Side-chain changes in a nanobody designed against a putative sterol carrier protein

The target was a putative sterol carrier protein from Brevibacillus.

Target sequence: MLQELETLADRINQDPSTIEGWLAVYQFDVSGERGGTYQVRFCDNQVQVMEGNSNQAQCTLQLSDTNFAKLLRKQLNPTAAVMLGKIKIKGDITLALQLQRLLA

Starting nanobody, numbered sequentially along the chain: EVQLVESGGGLVQPGGSLRLSCAASGFTSSPVTMAWYRQAPGKGRELVAGIILNEYISYADSVKGRFTISRDNAKNTLYLQMNSLRPEDTAVYYCAAARMRGDWITERFHWGQGTLVTVSS

The predicted pose of the binder on its target:
């Protein structure tokens, strides 16, 4: 899953207009065989992907590896996913749903 | 105690319209998520439309352009305007609401008893 996140981050960092003004650390707790704990930091018009949980996150999303792959491929709408119980959110739900600007 | 009471169901011809209402009471704070689900006989329950934080709206593909969800926070009431109804829309329609539980949005929805919508000529 890390490689897919890093690919997305590299694409955004080449043209960061879609994340202008974003300041947040997201955490993804991904269950399943391909899972892991990942953090994505938005700061200074850049995206940084990190493995683990060493930074304080404003928003944590919990989901399966299958649903995380769909989310990254724009095959899972974040708003619908929350309503269907496919994503659980801790912290700032507005930040979590702001991800729709990148992933929907 | 949390209660969700649906109303507005009934029998309508194809192409007709109905407006469903869901009155919510007993919440200590406004629900974060409110949604309409439906269940046709012999089928599973499916999401029709939902709204999170009065801002993030999602519709099932089968109802996009025909149904409109809205919410009146002052009356704590959720609405579903259903236009251009089809026989496939026949189902019991349920209102659902979820609140924050600690720092987490709970998956445990509170459900109404449902209101029957029948679309038949």
């Amino acid at each position: 899953m890390l490689q897919e996140l890093e690919t997305l981050a590299d694409r955004i960092n080449q043209d960061p207009s879609t994340i202008e003004g974003w300041l947040a650390v997201y955490q993804f707790d991904v269950s399943g065989e391909r899972g892991g704990t990942y953090q994505v930091r938005f700061c200074d018009n850049q995206v940084q992907v990190m493995e683990g949980n060493s930074n304080q996150a404003q928003c944590t999303l919990q989901l399966s590896d299958t649903n995380f792959a769909k989310l990254l491929r724009k095959q899972l709408n974040p708003t619908a996913a929350v309503m269907l119980g496919k994503i659980k959110i801790k912290g700032d739900i507005t930040l979590a749903l702001q991800l729709q600007r990148l992933l929907a | 105690e949390v209660q969700l009471v649906e109303s507005g169901g009934g029998l309508v011809q194809p192409g007709g319209s109905l407006r469903l209402s869901c009155a919510a009471s007993g919440f200590t704070s406004s629900p974060v998520t409110m949604a309409w689900y439906r269940q046709a006989p012999g089928k599973g329950r499916e999401l029709v439309a939902g709204i999170i934080l009065n801002e993030y709206i999602s519709y099932a593909d089968s109802v996009k352009g025909r149904f409109t969800i809205s919410r009146d926070n002052a009356k704590n009431t959720l609405y579903l305007q259903m236009n251009s109804l089809r026989p496939e829309d026949t189902a019991v329609y349920y209102c659902a609401a979820a609140r924050m539980r600690g720092d987490w949005i709970t998956e445990r929805f509170h459900w109404g008893q449902g209101t029957l919508v029948t679309v038949s000529s």

All structures and binding effects described here were predicted from modelled interfaces, and none was measured.

1. The binder with E55->R, in CDR2, was predicted to match the starting design. E55 had made no steady contact with the target, and the arginine lay near the like charge of target R101. The charge reversal probably mattered little because neither side chain was closely engaged. The starting sequence remained the working design.

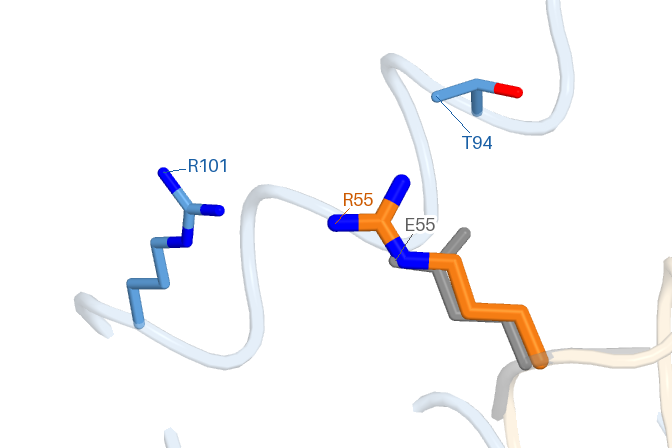
E55->R near target T94 and R101, with the old side chain in gray, the new one in orange and target residues in blue. The close-ups each come from a single predicted structure, whose polar contacts are dashed; only those that persist from model to model count as bonds in the text.

2. Predicted binding by the CDR3 mutant W104->I trailed that of the working design. Tryptophan had rested against Q62, K88, I89 and K90 on the target's strands, whereas the mutant could not be placed with confidence. A short side chain branched at its β-carbon may have fitted this surface poorly. W104 was retained.

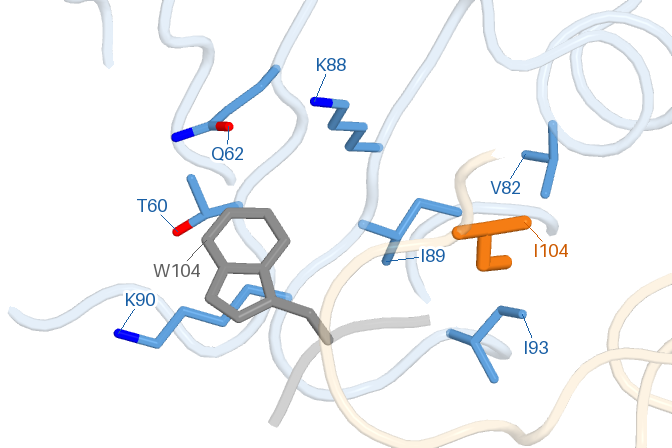
W104->I laid onto the earlier design's pose, with target T60, Q62, V82, K88, I89, K90 and I93.

3. The change I105->Y, in CDR3, was predicted to strengthen binding. Isoleucine had packed against target I89 and I93 and formed a backbone-to-backbone hydrogen bond with I89. Tyrosine preserved that bond and the I93 contact, while trading the packing on I89 for contact with target V82. Its ring plausibly helped by spanning two nonpolar residues on the target's helices. This mutant became the working design.

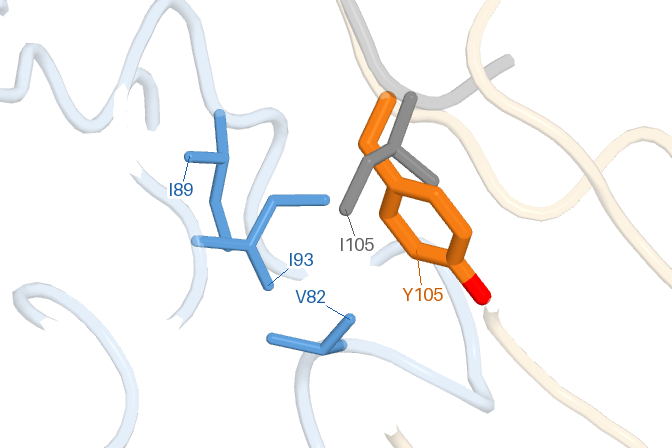
I105->Y beside target V82, I89 and I93.

4. The binder with S58->M, in CDR2, was predicted to underperform the working design by a wide margin. Serine had sat against the helical target residues T79 and A80, and with methionine no reliable binding arrangement emerged. The helix may have been too close to leave room for a long side chain. The change was dropped.

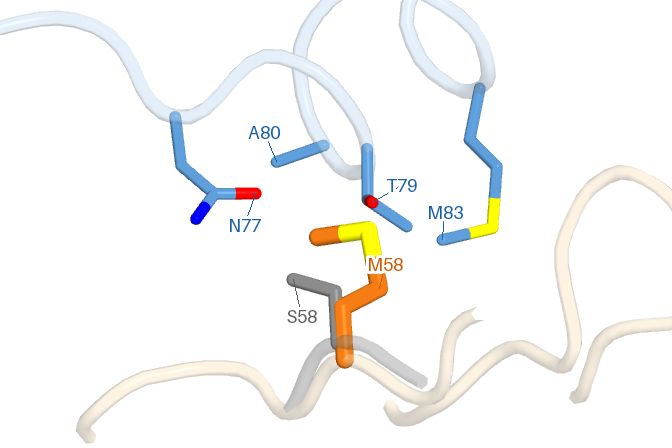
S58->M laid onto the earlier design's pose, with target N77, T79, A80 and M83.

5. Computed binding by the CDR2 mutant G50->D fell far behind that of the working design. Glycine had only grazed target M83, and the aspartate mutant gave no dependable model of the complex. Aspartate would add both bulk and charge beside a nonpolar methionine, so crowding or the cost of stripping water from the carboxylate could have been responsible. G50 stayed.

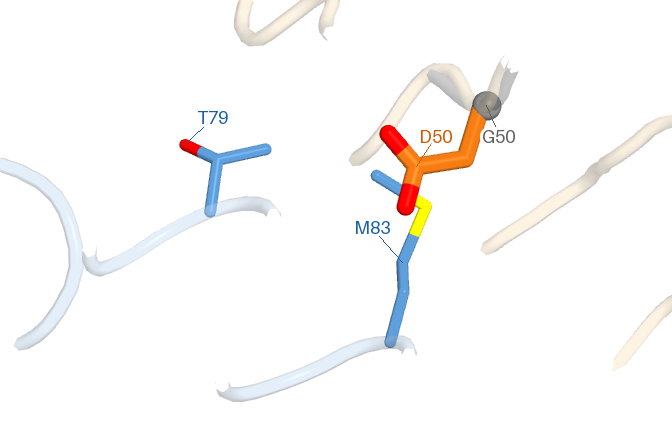
G50->D laid onto the earlier design's pose, with target T79 and M83.

6. In the models, Y105->S weakened binding. Serine merely brushed target K88, giving up the tyrosine's packing on V82 and I93 and its backbone bond to I89. Binder L53 also lost contact with target I93, and binder D103 lost its backbone bond to target G91. These wider losses suggested that nonpolar packing at position 105 helped seat the surrounding loops. Tyrosine was kept.

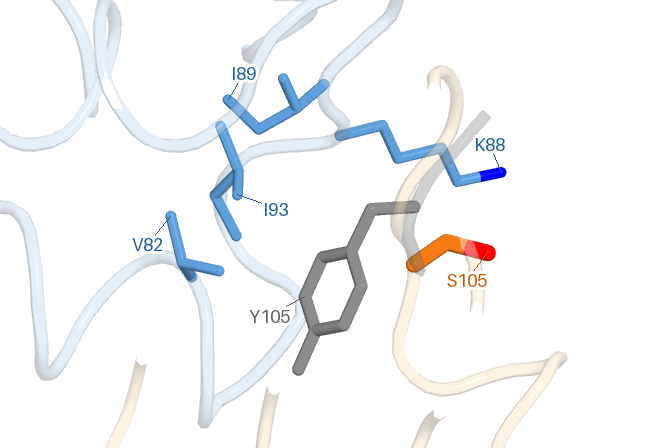
Y105->S among target V82, K88, I89 and I93.

7. The binder with E107->A, in CDR3, was predicted to outbind the working design by a large margin. Glutamate had formed a salt bridge with target K88 in the starting complex, but in the working design it only lay against G85. Alanine made light contact with target V82, M83, L84 and G85. Elsewhere, binder S58 gained contact with target M83, while both S58 and binder I52 lost contact with target T79. The benefit may have come from removing an unpaired charge beside a largely nonpolar patch. The change was carried forward along with Y105.

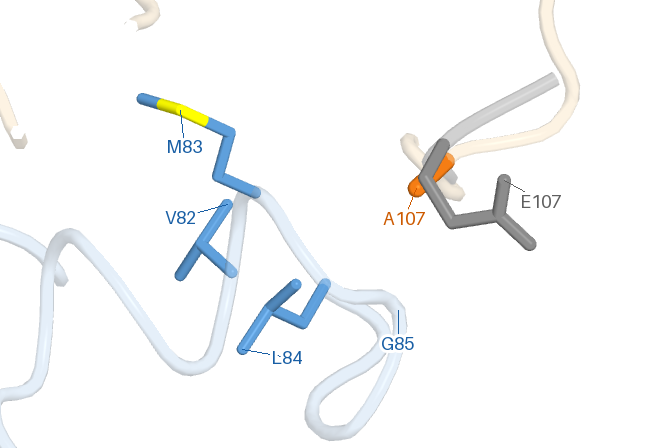
E107->A beside target V82, M83, L84 and G85.

8. Predicted binding by the CDR2 mutant Y56->R was far weaker than that of the working design. Tyrosine had leaned on L97 in a target helix, and the placement of the arginine mutant was uncertain. A flexible, charged side chain was probably a poor substitute for an aromatic ring against leucine. Y56 was retained.

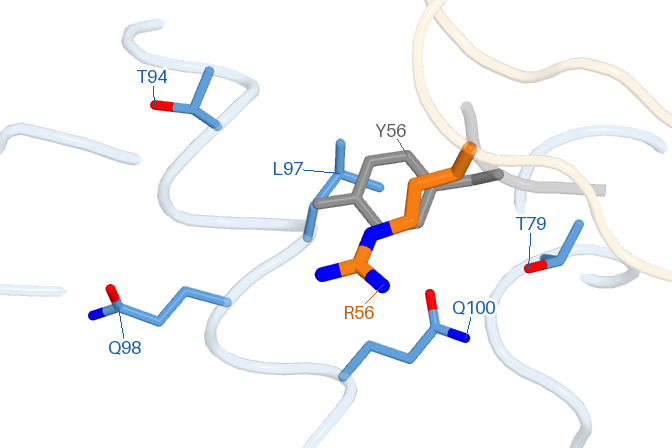
Y56->R with target T79, T94, L97, Q98 and Q100.

9. The change F109->Y, in CDR3, was predicted to improve binding. Phenylalanine had made only glancing contact with target M83, whereas tyrosine formed a hydrogen bond to that residue's backbone. Because the two side chains differ by a single hydroxyl, the new bond was the likely source of the gain. Y109 joined Y105 and A107 in the working design.

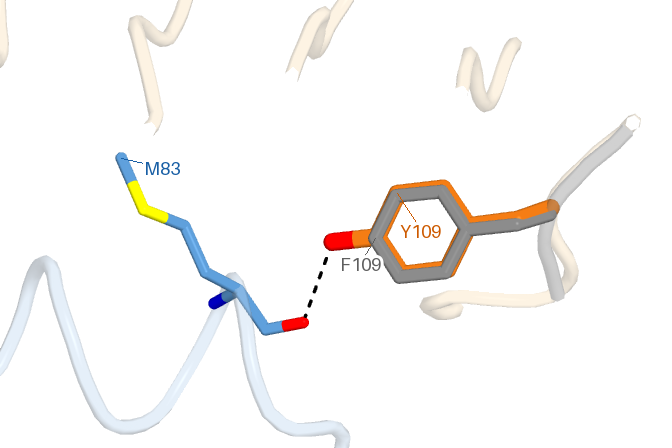
F109->Y next to target M83.

10. The binder with Y109->V was predicted to fall well short of the working design, and it had no convincing bound orientation. Valine lacks both the reach and the hydroxyl with which tyrosine had bonded to the backbone of target M83. Together with the phenylalanine result, this suggested that the ring was useful partly for holding a hydroxyl at the necessary distance. Y109 stayed.

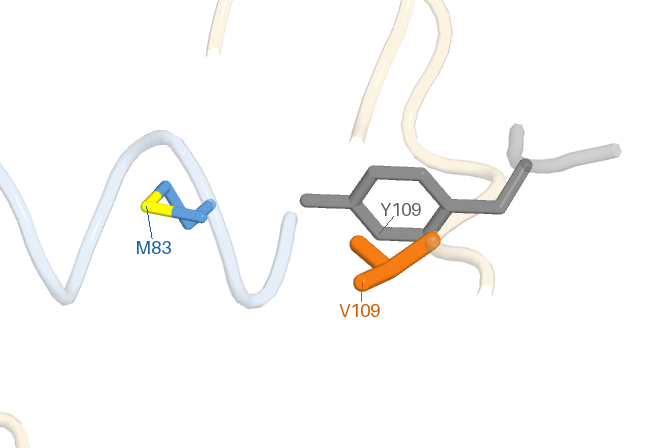
Y109->V next to target M83.

11. Modelled binding by the Y105->V mutant resembled that of the working design. Valine lost the contact with target V82 but kept the packing on I93 and the backbone bond to I89. Binder Y56 gained contact with target T94, while binder V32 parted from target I93 and binder D103 lost its bond to target G91. A compact hydrophobic group apparently sufficed. The contacts did not explain why valine matched tyrosine when isoleucine had not, although positions 107 and 109 had changed in between. Tyrosine was retained.

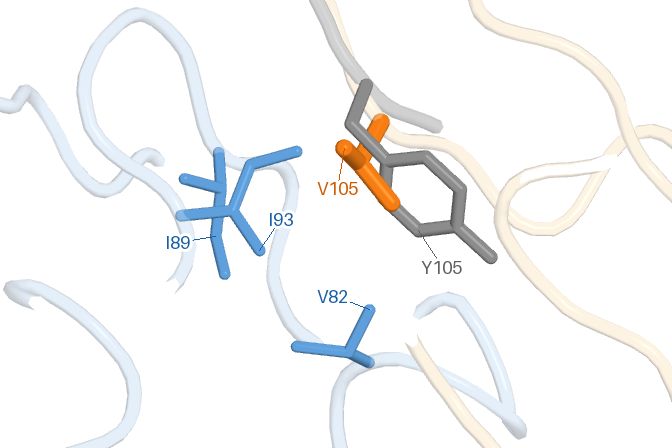
Y105->V beside target V82, I89 and I93.

12. The change D103->E, in CDR3, was predicted to leave binding about the same. Both acids lay against target K90 and made a backbone-to-backbone hydrogen bond with G91, in a target loop. That bond does not directly involve the side chain, which may explain why an extra methylene was tolerated. The working design kept D103.

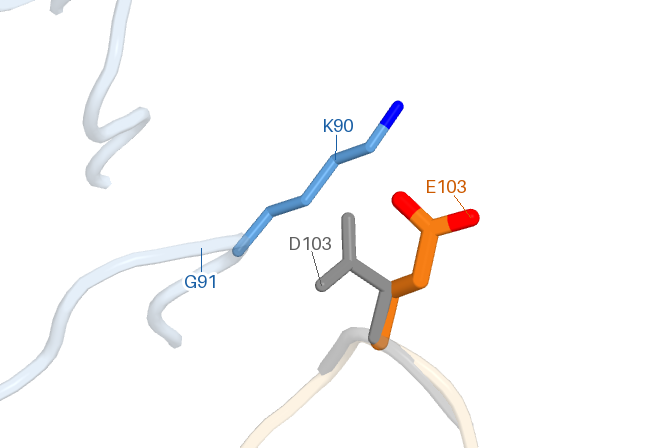
D103->E beside target K90 and G91.

13. The binder with S58->A matched the working design in predicted binding. Serine had contacted target A80 and M83, and alanine touched both of these as well as T79. The hydroxyl thus appeared dispensable, and the contrast with methionine pointed to small size as the main requirement. Serine was left in place.

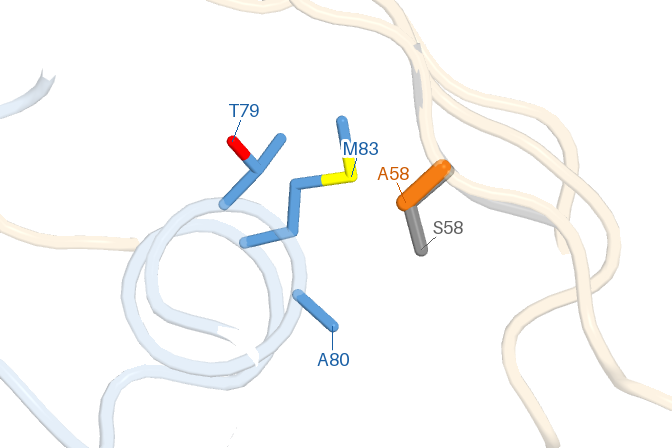
S58->A with target T79, A80 and M83.

14. Computed binding by the W104->L mutant was close to that of the working design. Of the tryptophan's contacts with target Q62, K88, I89 and K90, leucine kept only the last. Binder L53 gained contact with target L97, and binder V32 lost contact with target I93. The broad indole ring was apparently not essential. Leucine may have fared better than isoleucine because it branches farther from the backbone, though the two were tried in different working designs. W104 was kept.

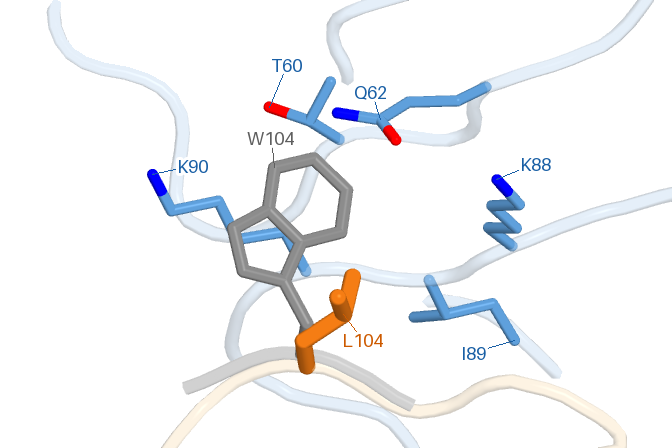
W104->L with target T60, Q62, K88, I89 and K90.

15. The change Y105->A was predicted to weaken binding greatly. Tyrosine had covered target V82 and I93 while its backbone bonded to I89, but the alanine mutant could not be positioned reliably. As with serine, the side chain was probably too small to anchor this part of CDR3. The contacts left unexplained why alanine cost more than serine had. The change was not adopted.

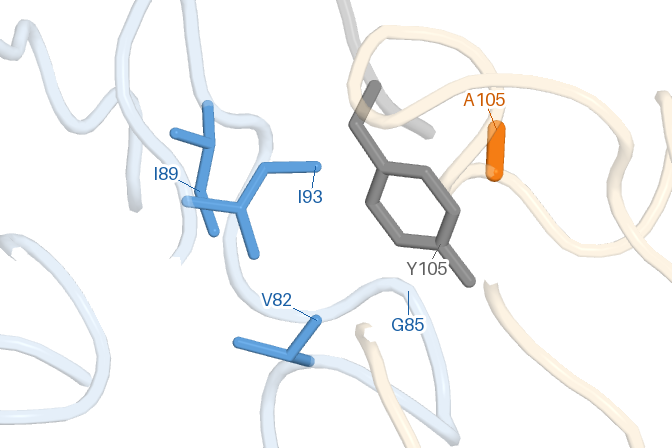
Y105->A laid onto the earlier design's pose, with target V82, G85, I89 and I93.

16. The binder with Y56->W was predicted to perform about as well as the working design. Tyrosine had packed against target T79 and L97, while tryptophan kept L97 and reached Q100 in place of T79. Given the arginine result, an uncharged aromatic face against target L97 seemed to be the useful feature. Y56 remained.

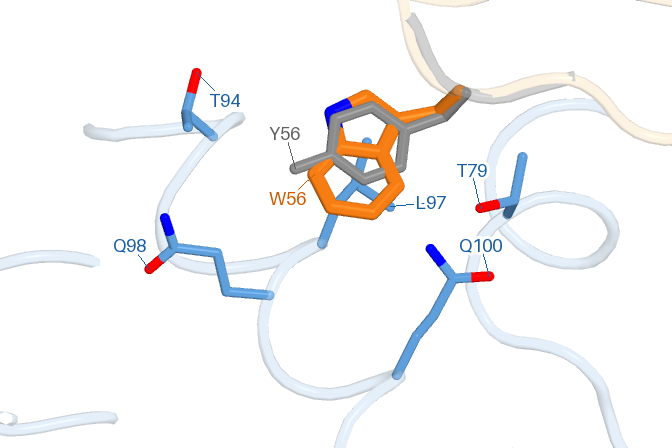
Y56->W with target T79, T94, L97, Q98 and Q100.

17. Predicted binding by the D103->N mutant resembled that of the working design. Asparagine gave up the aspartate's contact with target K90 but preserved the backbone bond to G91. The negative charge therefore seemed to contribute little, despite the nearby lysine. The working design was unchanged.

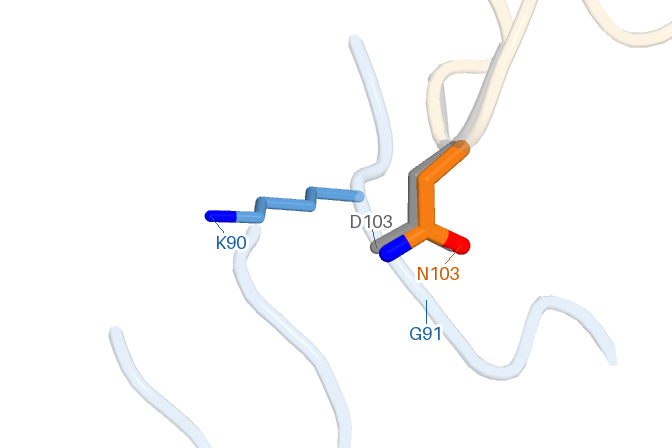
D103->N beside target K90 and G91.

The best design overall was mutant 9, which combined I105->Y, E107->A and F109->Y. It was predicted to bind far better than the starting nanobody, and its interface was modelled with confidence.

Final sequence: EVQLVESGGGLVQPGGSLRLSCAASGFTSSPVTMAWYRQAPGKGRELVAGIILNEYISYADSVKGRFTISRDNAKNTLYLQMNSLRPEDTAVYYCAAARMRGDWYTARYHWGQGTLVTVSS

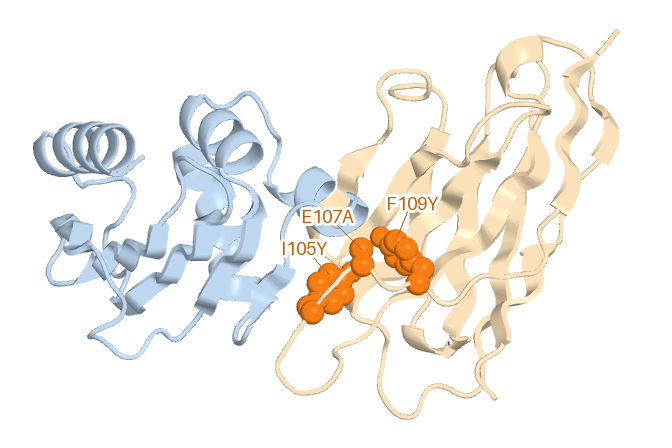
The whole final complex, with the target in pale blue, the binder in pale orange and the side chains that differ from the start as orange spheres.

The predictions favored a binder that covered the target's nonpolar helical residues V82, M83, L84, I93 and L97 while hydrogen bonding to the target backbone. Binder residues 103 and 105 paired their backbones with target G91 and I89, respectively, and binder Y37 and Y109 bonded to the backbone of target M83. Binder V32, L47, I52, L53, M100 and T106 supplied further packing, although they, like Y37, were never varied.

In CDR3, the models preferred a side chain with enough nonpolar bulk at 105, where tyrosine and valine did comparably, along with alanine over glutamate at 107 and tyrosine at 109. Position 104 accepted tryptophan or leucine, and 103 accepted aspartate, glutamate or asparagine. In CDR2, they favored an aromatic ring at 56, a small residue at 58 and glycine at 50, while 55 tolerated either charge. The choices to avoid, according to these predictions, were charged side chains against the nonpolar surface at 50, 56 and 107, a long side chain at 58, very small ones at 105, and the β-branched isoleucine at 104 or valine at 109.